# Designing a nanobody against a Spirochaetia DNA methyltransferase

Target methyltransferase, possibly a single domain: MRLYLTMSEMKSDVLRIVSAIPEGQVTTYGSIARFLTISPRTVAYLLAGSGNEIPWHRVVSAGGWLNRDRKVGDRKQERKLKAEGITVIGQRVNLEDYGVDARNIQSGVVGGRIYNPESRKRK

Starting nanobody, numbered sequentially like the target: EVQLVESGGGLVQTGDSLRLSCAASGSNFSIDLMAWFRQAPGKQRELVARVYVIQIISYADFAKVRFTISRDTAKQTVYLQMSSLRPEDTAVYYCAVAAGGRVYWGQGTQVTVSS

Modelled complex:
């Protein structure tokens, strides 16, 4: 039994969650995917189709890795993150410093574990 | 494993209000989302409302004005306050809960709205 009946419903929730990520914080595709019970690839697909008003730059890959540039050498995501005071080193953000799990967005909790539902143990 | 118990359904008249409740128990994970769906005879199940632990709420268009979803975190319970009920709201209403990357469904509660 599926929680989302249409792609439009799924996109709406993804965009609302991404838009709720505070300035100066990031989350991961996996964190959003676990929170919404959808795949990380679906999250990436829906964000790739979003408008520039959506803070897509605040969503990074596992380990804090930035998305591949749409234009070679453009570094748009890196520039947007740095403009928010986020340290980016080697196309990577330190998730302990800047990461928020999707379930903790708006609570003000920053850092800590990005939850993986397939694991019951801390790394 | 999450277990869900819906209550509050019944037979009411057009224009009445009704409050549905769904209590969740048995989860080893925090509940991330609670939702209501409905299914009328011969129709596909459709979303009514969702509420996330981060207080983001989504409503179907037909529900935006007349229905209110809320949750009581201490009781792990989600509610659906339905007002100005109409015969087209007649359906089995299902509770859904997302926890630990899995979705759990209740058995449903019947709501019947007569003229």
């Amino acid at each position: 039994m599926r929680l989302y009946l249409t792609m439009s419903e799924m996109k709406s929730d993804v965009l609302r969650i991404v838009s709720a990520i505070p300035e100066g914080q990031v989350t991961t595709y996996g964190s959003i995917a676990r929170f919404l019970t959808i795949s990380p690839r679906t999250v990436a697909y829906l964000l790739a189709g979003s408008g520039n008003e959506i803070p897509w730059h605040r969503v990074v890959s596992a380990g804090g890795w930035l998305n591949r540039d749409r234009k070679v050498g453009d570094r748009k995501q890196e520039r947007k993150l740095k403009a928010e005071g986020i340290t980016v080193i080697g196309q990577r953000v330190n998730l302990e410093d800047y990461g928020v799990d999707a379930r903790n967005i708006q609570s003000g909790v920053v850092g800590g574990r990005i939850y993986n539902p397939e694991s019951r143990k801390r790394k | 494993e999450v277990q869900l118990v819906e209550s509050g359904g019944g037979l009411v008249q057009t224009g009445d209000s009704l409050r549905l409740s769904c209590a969740a128990s048995g989860s080893n994970f925090s509940i991330d989302l609670m939702a209501w769906f409905r299914q009328a005879p011969g129709k596909q199940r459709e979303l009514v409302a969702r509420v996330y632990v981060i207080q983001i709420i989504s409503y179907a268009d037909f529900a935006k004005v007349r229905f209110t979803i809320s949750r009581d975190t201490a009781k792990q319970t989600v509610y659906l306050q339905m007002s100005s009920l109409r015969p087209e709201d007649t359906a089995v209403y299902y509770c859904a809960v997302a926890a630990g990357g899995r979705v759990y469904w209740g058995q449903g509660t019947q709501v019947t709205v007569s003229s």

All structures and outcomes here come from comparing computed predictions, and none is measured.

## The CDR loops at the edge of the interface

Problem: Round 1 makes the nanobody mutations S30->K and I56->W. S30 hydrogen-bonds to target R103, and I56 lies against target R16 and I17. What are they likely to do to binding?

Solution: Likely nothing, so the parent sequence, the best so far, stays. W56 keeps the same partners, while K30 trades a hydrogen bond for contact with the like-charged R103.

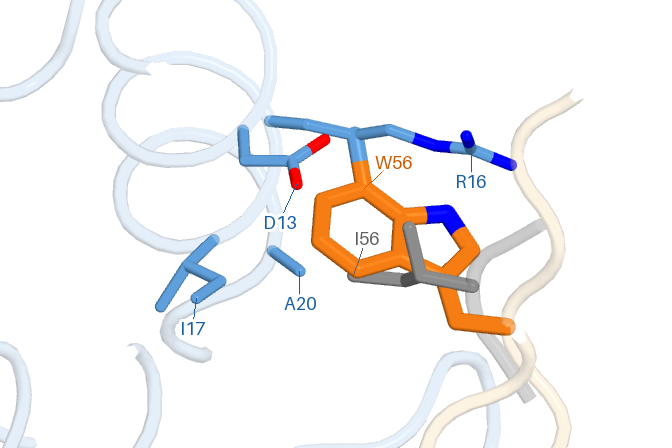
I56->W beside target D13, R16, I17 and A20, with the old side chain gray, the new one orange and target residues blue. Here and below, any dashes link polar atoms that lie close in one sampled model; some don't hold up in repeat predictions, and the text doesn't count them.

Problem: Round 2 tries G100->S and G101->W in CDR3. G100 has no steady partner, and G101 grazes target R34 and T37. How does this look for binding?

Solution: Unremarkable, with predicted binding about unchanged and neither mutation kept. S100 brushes target R34, and W101 covers A33, R34, T37, I38 and P117. Nanobody I54 and V103 lose target I105 and T37, respectively, which may offset the gain.

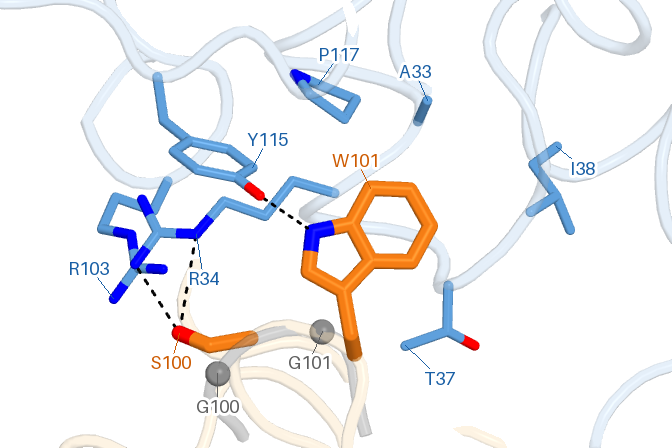
G100->S and G101->W near target R34, T37, I38 and P117.

## CDR1 and CDR2 across the target's helices

Problem: Round 3 pairs N28->E with D32->F in CDR1. N28 has no regular contact, while D32 rests on target F35 and forms a salt bridge with R103. Is this variant worse at binding than the parent sequence?

Solution: Yes, it is predicted to be far worse, with no reliable bound arrangement. Phenylalanine cannot form the salt bridge, a plausible cause, though N28->E may contribute.

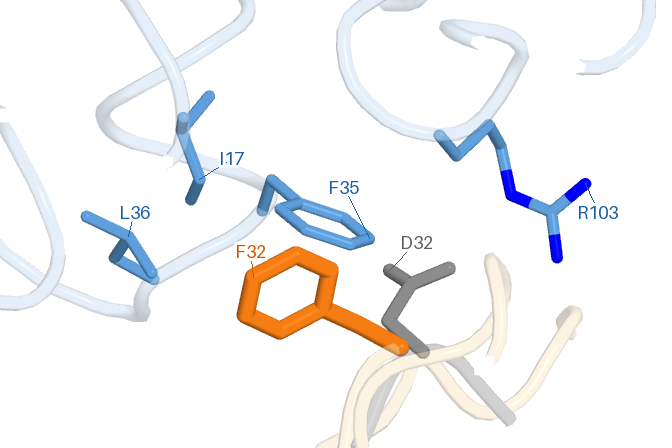
D32->F overlaid on the parent's pose, near target F35, L36 and R103.

Problem: Round 4 makes Y52->K and I56->Y in CDR2. Y52 hydrogen-bonds to target Y4 and D13 and lies against D13, F35 and L36; I56 touches target R16 and I17. What is the likely effect on binding?

Solution: It likely diminishes greatly, and no convincing complex emerges. Position 56 has already accepted an aromatic ring, so suspicion falls on the lysine charge beside greasy target F35 and L36.

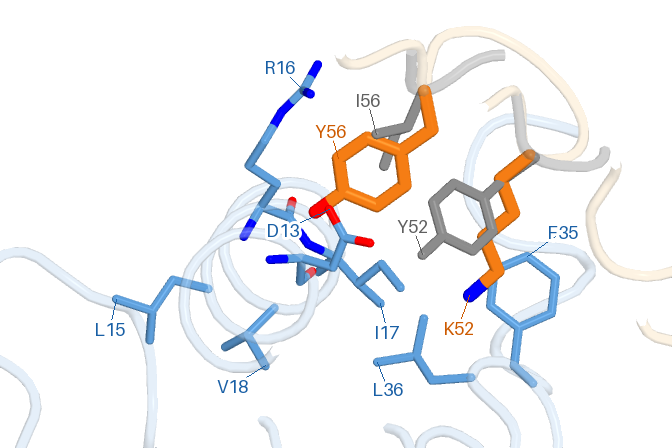
Y52->K and I56->Y overlaid on the parent's pose, near target D13, R16, I17, F35 and L36.

Problem: Round 5 combines I56->F with S58->G. I56 sits on target R16 and I17, and S58 hydrogen-bonds to target D13 and R16. How does binding look?

Solution: Poor; predicted binding deteriorates sharply, and the nanobody's placement is uncertain. Glycine has no hydroxyl for those hydrogen bonds, which may be the cause, but F56 could share the blame.

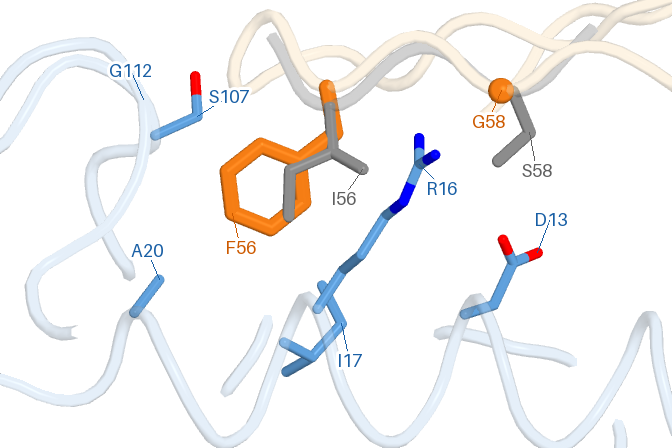
I56->F and S58->G near target D13, R16, I17 and A20.

Problem: Round 6 tests Y52->F and G101->S. Y52 hydrogen-bonds to target Y4 and D13 and contacts F35 and L36, while G101 skims target R34 and T37. Is the variant worse than the parent sequence?

Solution: No, it is predicted to bind better and becomes the parent sequence. F52 loses the hydrogen bonds but nestles against target D13, I17, F35 and L36; S101 still only skims its neighbors. The site may prefer a nonpolar ring, though this round cannot separate the mutations.

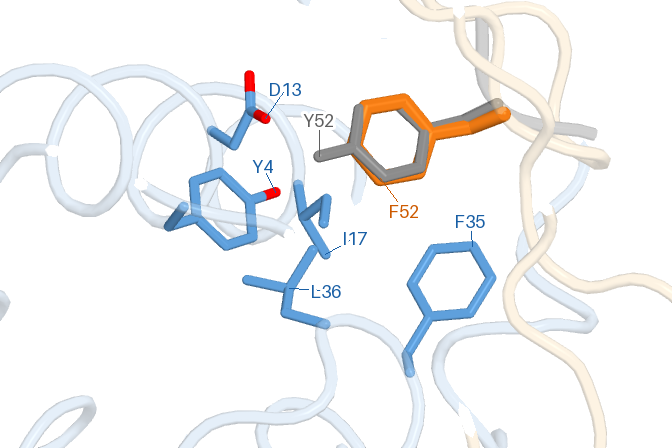
Y52->F among target Y4, D13, I17, F35 and L36.

## Around target L3, F35 and R103

Problem: Round 7 makes D32->T and S101->G. D32 touches target F35 and pairs with R103, and S101 lightly meets target R34 and T37. What is this likely to do to binding?

Solution: Likely diminish it, so both are dropped. T32 stays on target F35 and hydrogen-bonds to its backbone, while G101 brushes only T37. A neutral hydrogen bond probably cannot replace the salt bridge, though losing S101 may also matter.

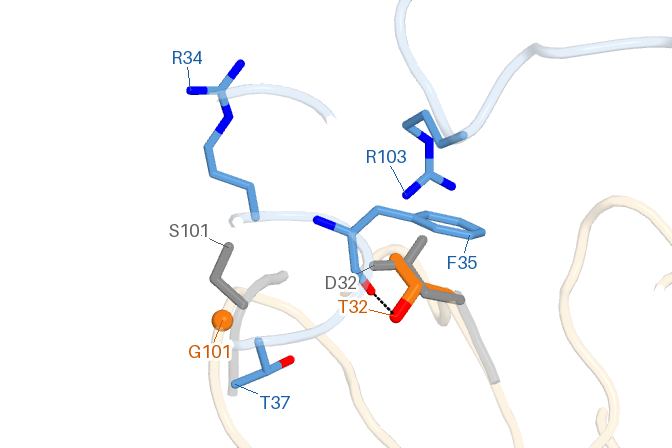
D32->T and S101->G near target R34, F35, T37 and R103.

Problem: Round 8 makes only L33->I, in CDR1, where the leucine leans on target L3. How does it look for binding?

Solution: Promising: predicted binding improves, and I33 joins the parent sequence. It reaches both target L3 and L36, and neighboring nanobody D32 now also presses against target R103. Branching closer to the backbone seems to fit this hydrophobic patch better.

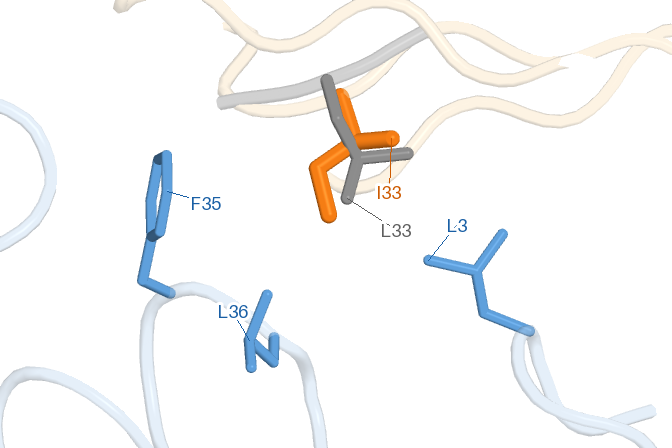
L33->I beside target L3, F35 and L36.

Problem: Round 9 tries D32->P alone. D32 lies against target F35 and R103, with a salt bridge to the latter. Is the variant worse than the parent sequence?

Solution: Yes, far worse in the prediction. P32 retains only target F35, and nanobody I54 and V103 again lose target I105 and T37. The missing charge pair is a likely cause, and proline may also distort the loop.

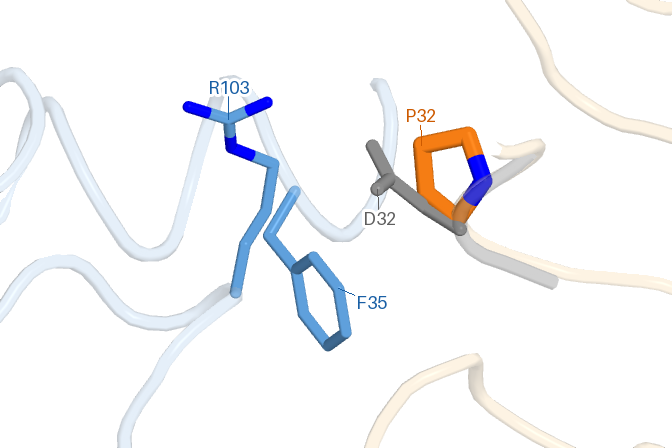
D32->P beside target F35 and R103.

Problem: Round 10 makes R50->I and I57->D in CDR2. R50 forms salt bridges with target E9 and D13, hydrogen-bonds to the L3 backbone and rests on Y4; I57 hardly reaches target R16. What is the likely effect on binding?

Solution: Likely a severe loss, with no dependable pose. Isoleucine can supply none of the arginine's polar bonds, making it the stronger suspect of the two.

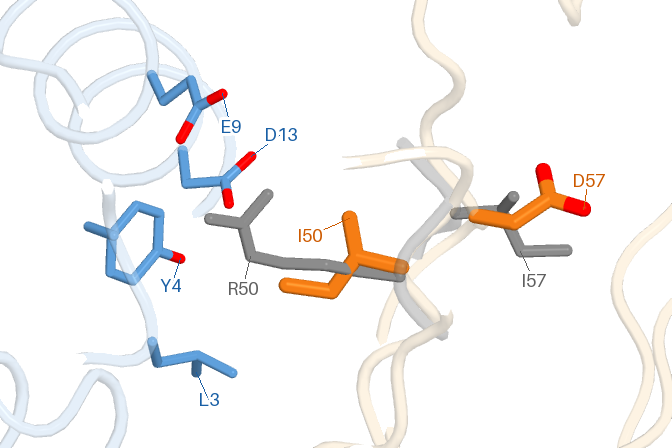
R50->I and I57->D overlaid on the parent's pose, near target L3, Y4, E9 and D13.

Problem: Round 11 pairs D32->F with I57->L. D32 contacts target F35 and bridges to R103, while I57 grazes target R16. How does binding look?

Solution: Poor; it is predicted to collapse, leaving no trustworthy complex. I57->L is a mild change at a marginal contact, and F32 also appears in round 3, so losing the aspartate is the likelier explanation.

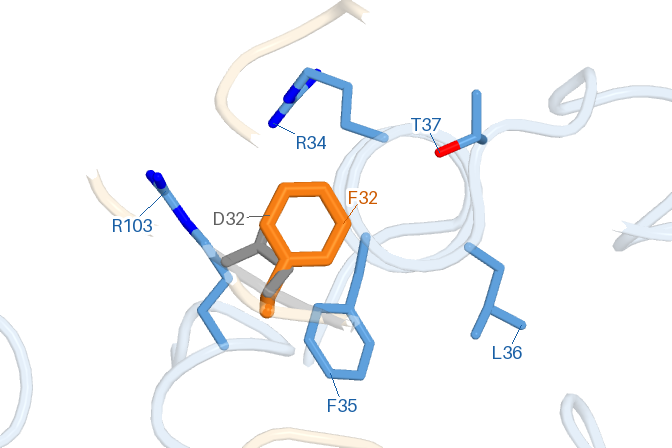
D32->F near target R34, F35, L36, T37 and R103.

Problem: Round 12 tests D32->W and S101->E. D32 meets target F35 and R103, including the salt bridge, and S101 brushes target R34 and T37. Is this variant worse than the parent sequence?

Solution: Yes, it is predicted to be worse. W32 spreads over target R34, F35 and R103, and E101 touches R34 without a salt bridge. Broader contact apparently does not repay the lost charge pair.

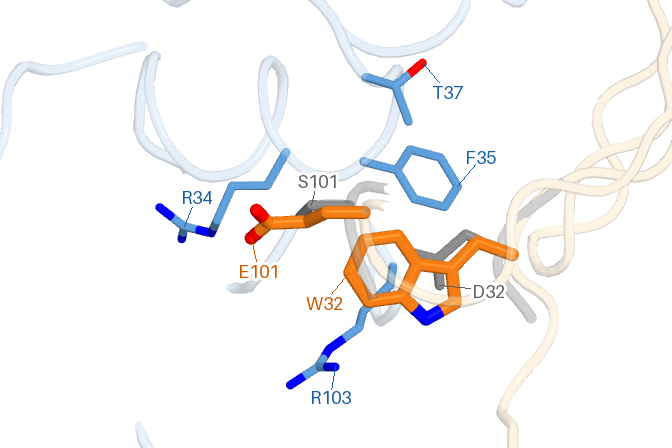
D32->W and S101->E near target R34, F35, T37 and R103.

## The center of the interface

Problem: Round 13 makes F52->Y alone. F52 sits against target D13, F35 and L36. What is it likely to do to binding?

Solution: Likely diminish it greatly, so F52 stays. Y52 keeps those contacts and restores hydrogen bonds to target Y4 and D13, so the contacts do not explain the drop. Burying the hydroxyl may cost more than its bonds return. This isolated change suggests that Y52->F drives the gain in round 6.

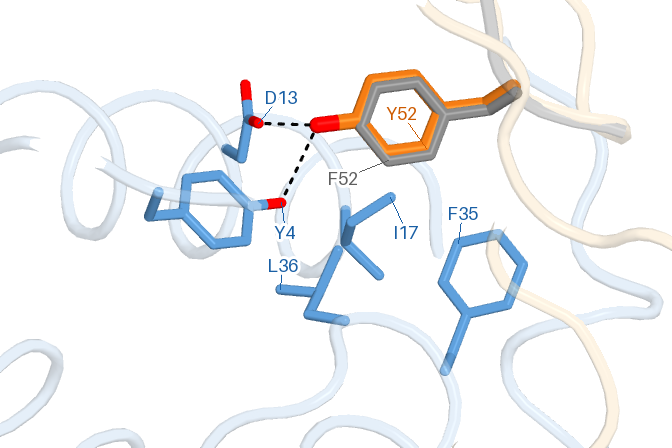
F52->Y among target Y4, D13, I17, F35 and L36.

Problem: Round 14 combines D32->E with I33->G. D32 touches target F35 and pairs with R103, and I33 lies on target L3 and L36. How does this look for binding?

Solution: Poor; predicted binding deteriorates heavily. E32 preserves the salt bridge, but G33 scarcely reaches target L3. Nanobody R50 and F52 gain contact with L3, while L47, F52 and I54 lose target E9, D13 and F35, respectively. A gap at position 33 may unsettle the interface, though the longer E32 could contribute.

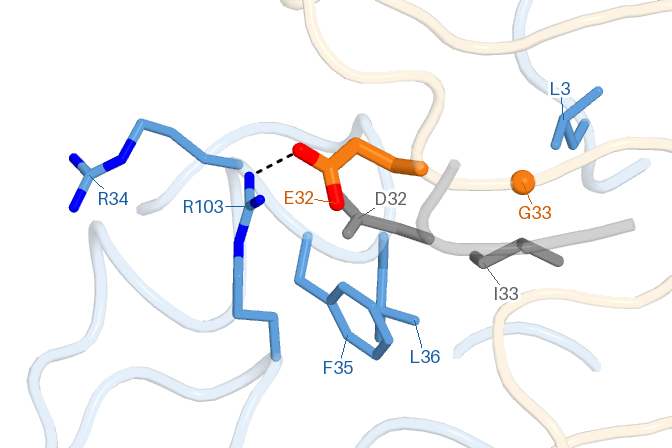
D32->E and I33->G near target L3, F35, L36 and R103.

Problem: Round 15 makes only V53->A, in CDR2, where valine contacts target F35 and R103. Is the variant worse than the parent sequence?

Solution: Yes, its predicted binding is weaker. A53 still touches target F35 but seems too short to reach R103.

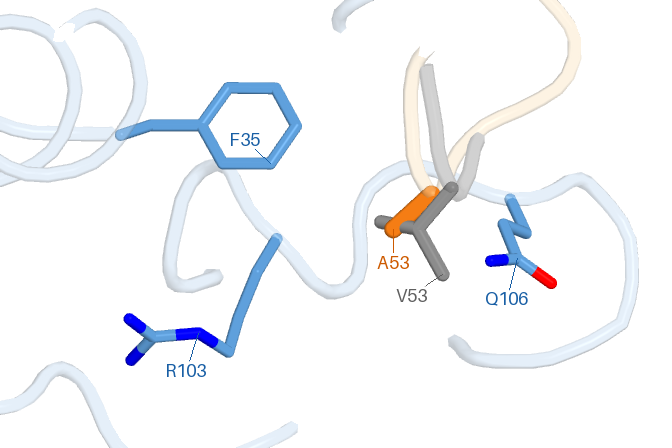
V53->A near target F35, R103 and Q106.

Problem: Round 16 makes R50->A and F52->I. R50 engages target L3, Y4, E9 and D13, and F52 rests on target D13, F35 and L36. What is the likely effect on binding?

Solution: Likely a steep decline, with no credible bound pose. As in round 10, the arginine's salt bridges cannot form, though removing the flat ring may hurt too.

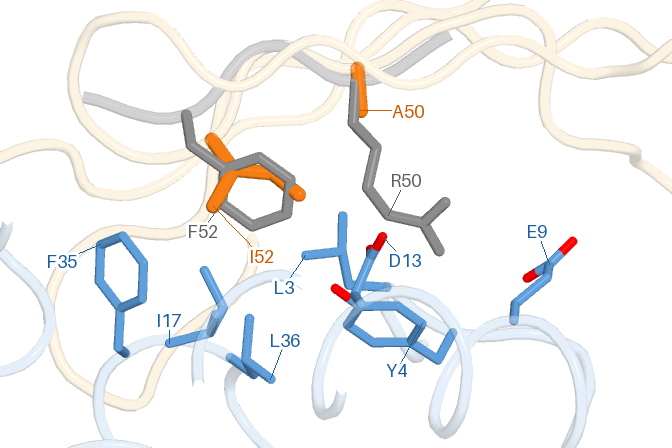
R50->A and F52->I overlaid on the parent's pose, near target Y4, E9, D13, F35 and L36.

## The whole interface

The best design comes from round 8 and carries L33->I, Y52->F and G101->S. It is predicted to bind far better than the starting nanobody, with a confidently modelled interface.

Final sequence: EVQLVESGGGLVQTGDSLRLSCAASGSNFSIDIMAWFRQAPGKQRELVARVFVIQIISYADFAKVRFTISRDTAKQTVYLQMSSLRPEDTAVYYCAVAAGSRVYWGQGTQVTVSS

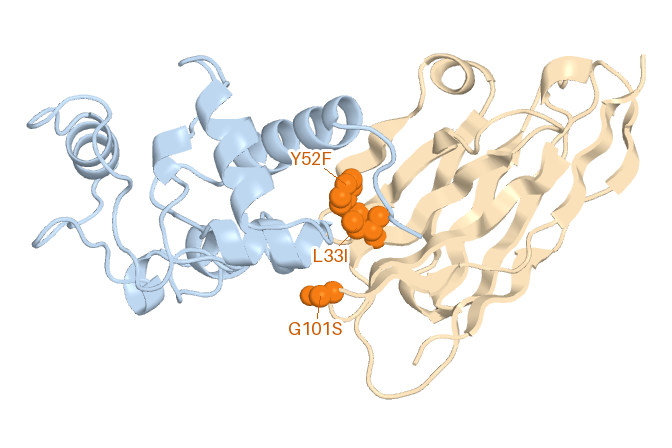
The final complex, with the target pale blue, the nanobody pale orange and side chains that differ from the start as orange spheres.

The predictions favor a snug hydrophobic center: nanobody I33 against target L3 and L36, F52 against target F35 and L36, and V53 against target F35 and R103. Around it, they favor matched polar partners: nanobody D32 with target R103, R50 with target E9 and D13, and S58 with target D13 and R16. The evidence for R50 and S58 comes only from paired mutations.

Nanobody positions 30, 56, 100 and 101 appear more tolerant, though added bulk there brings no predicted gain. The predictions argue against a hydroxyl on the ring at 52, smaller side chains at 33 or 53, and removing the charge at 32 or 50.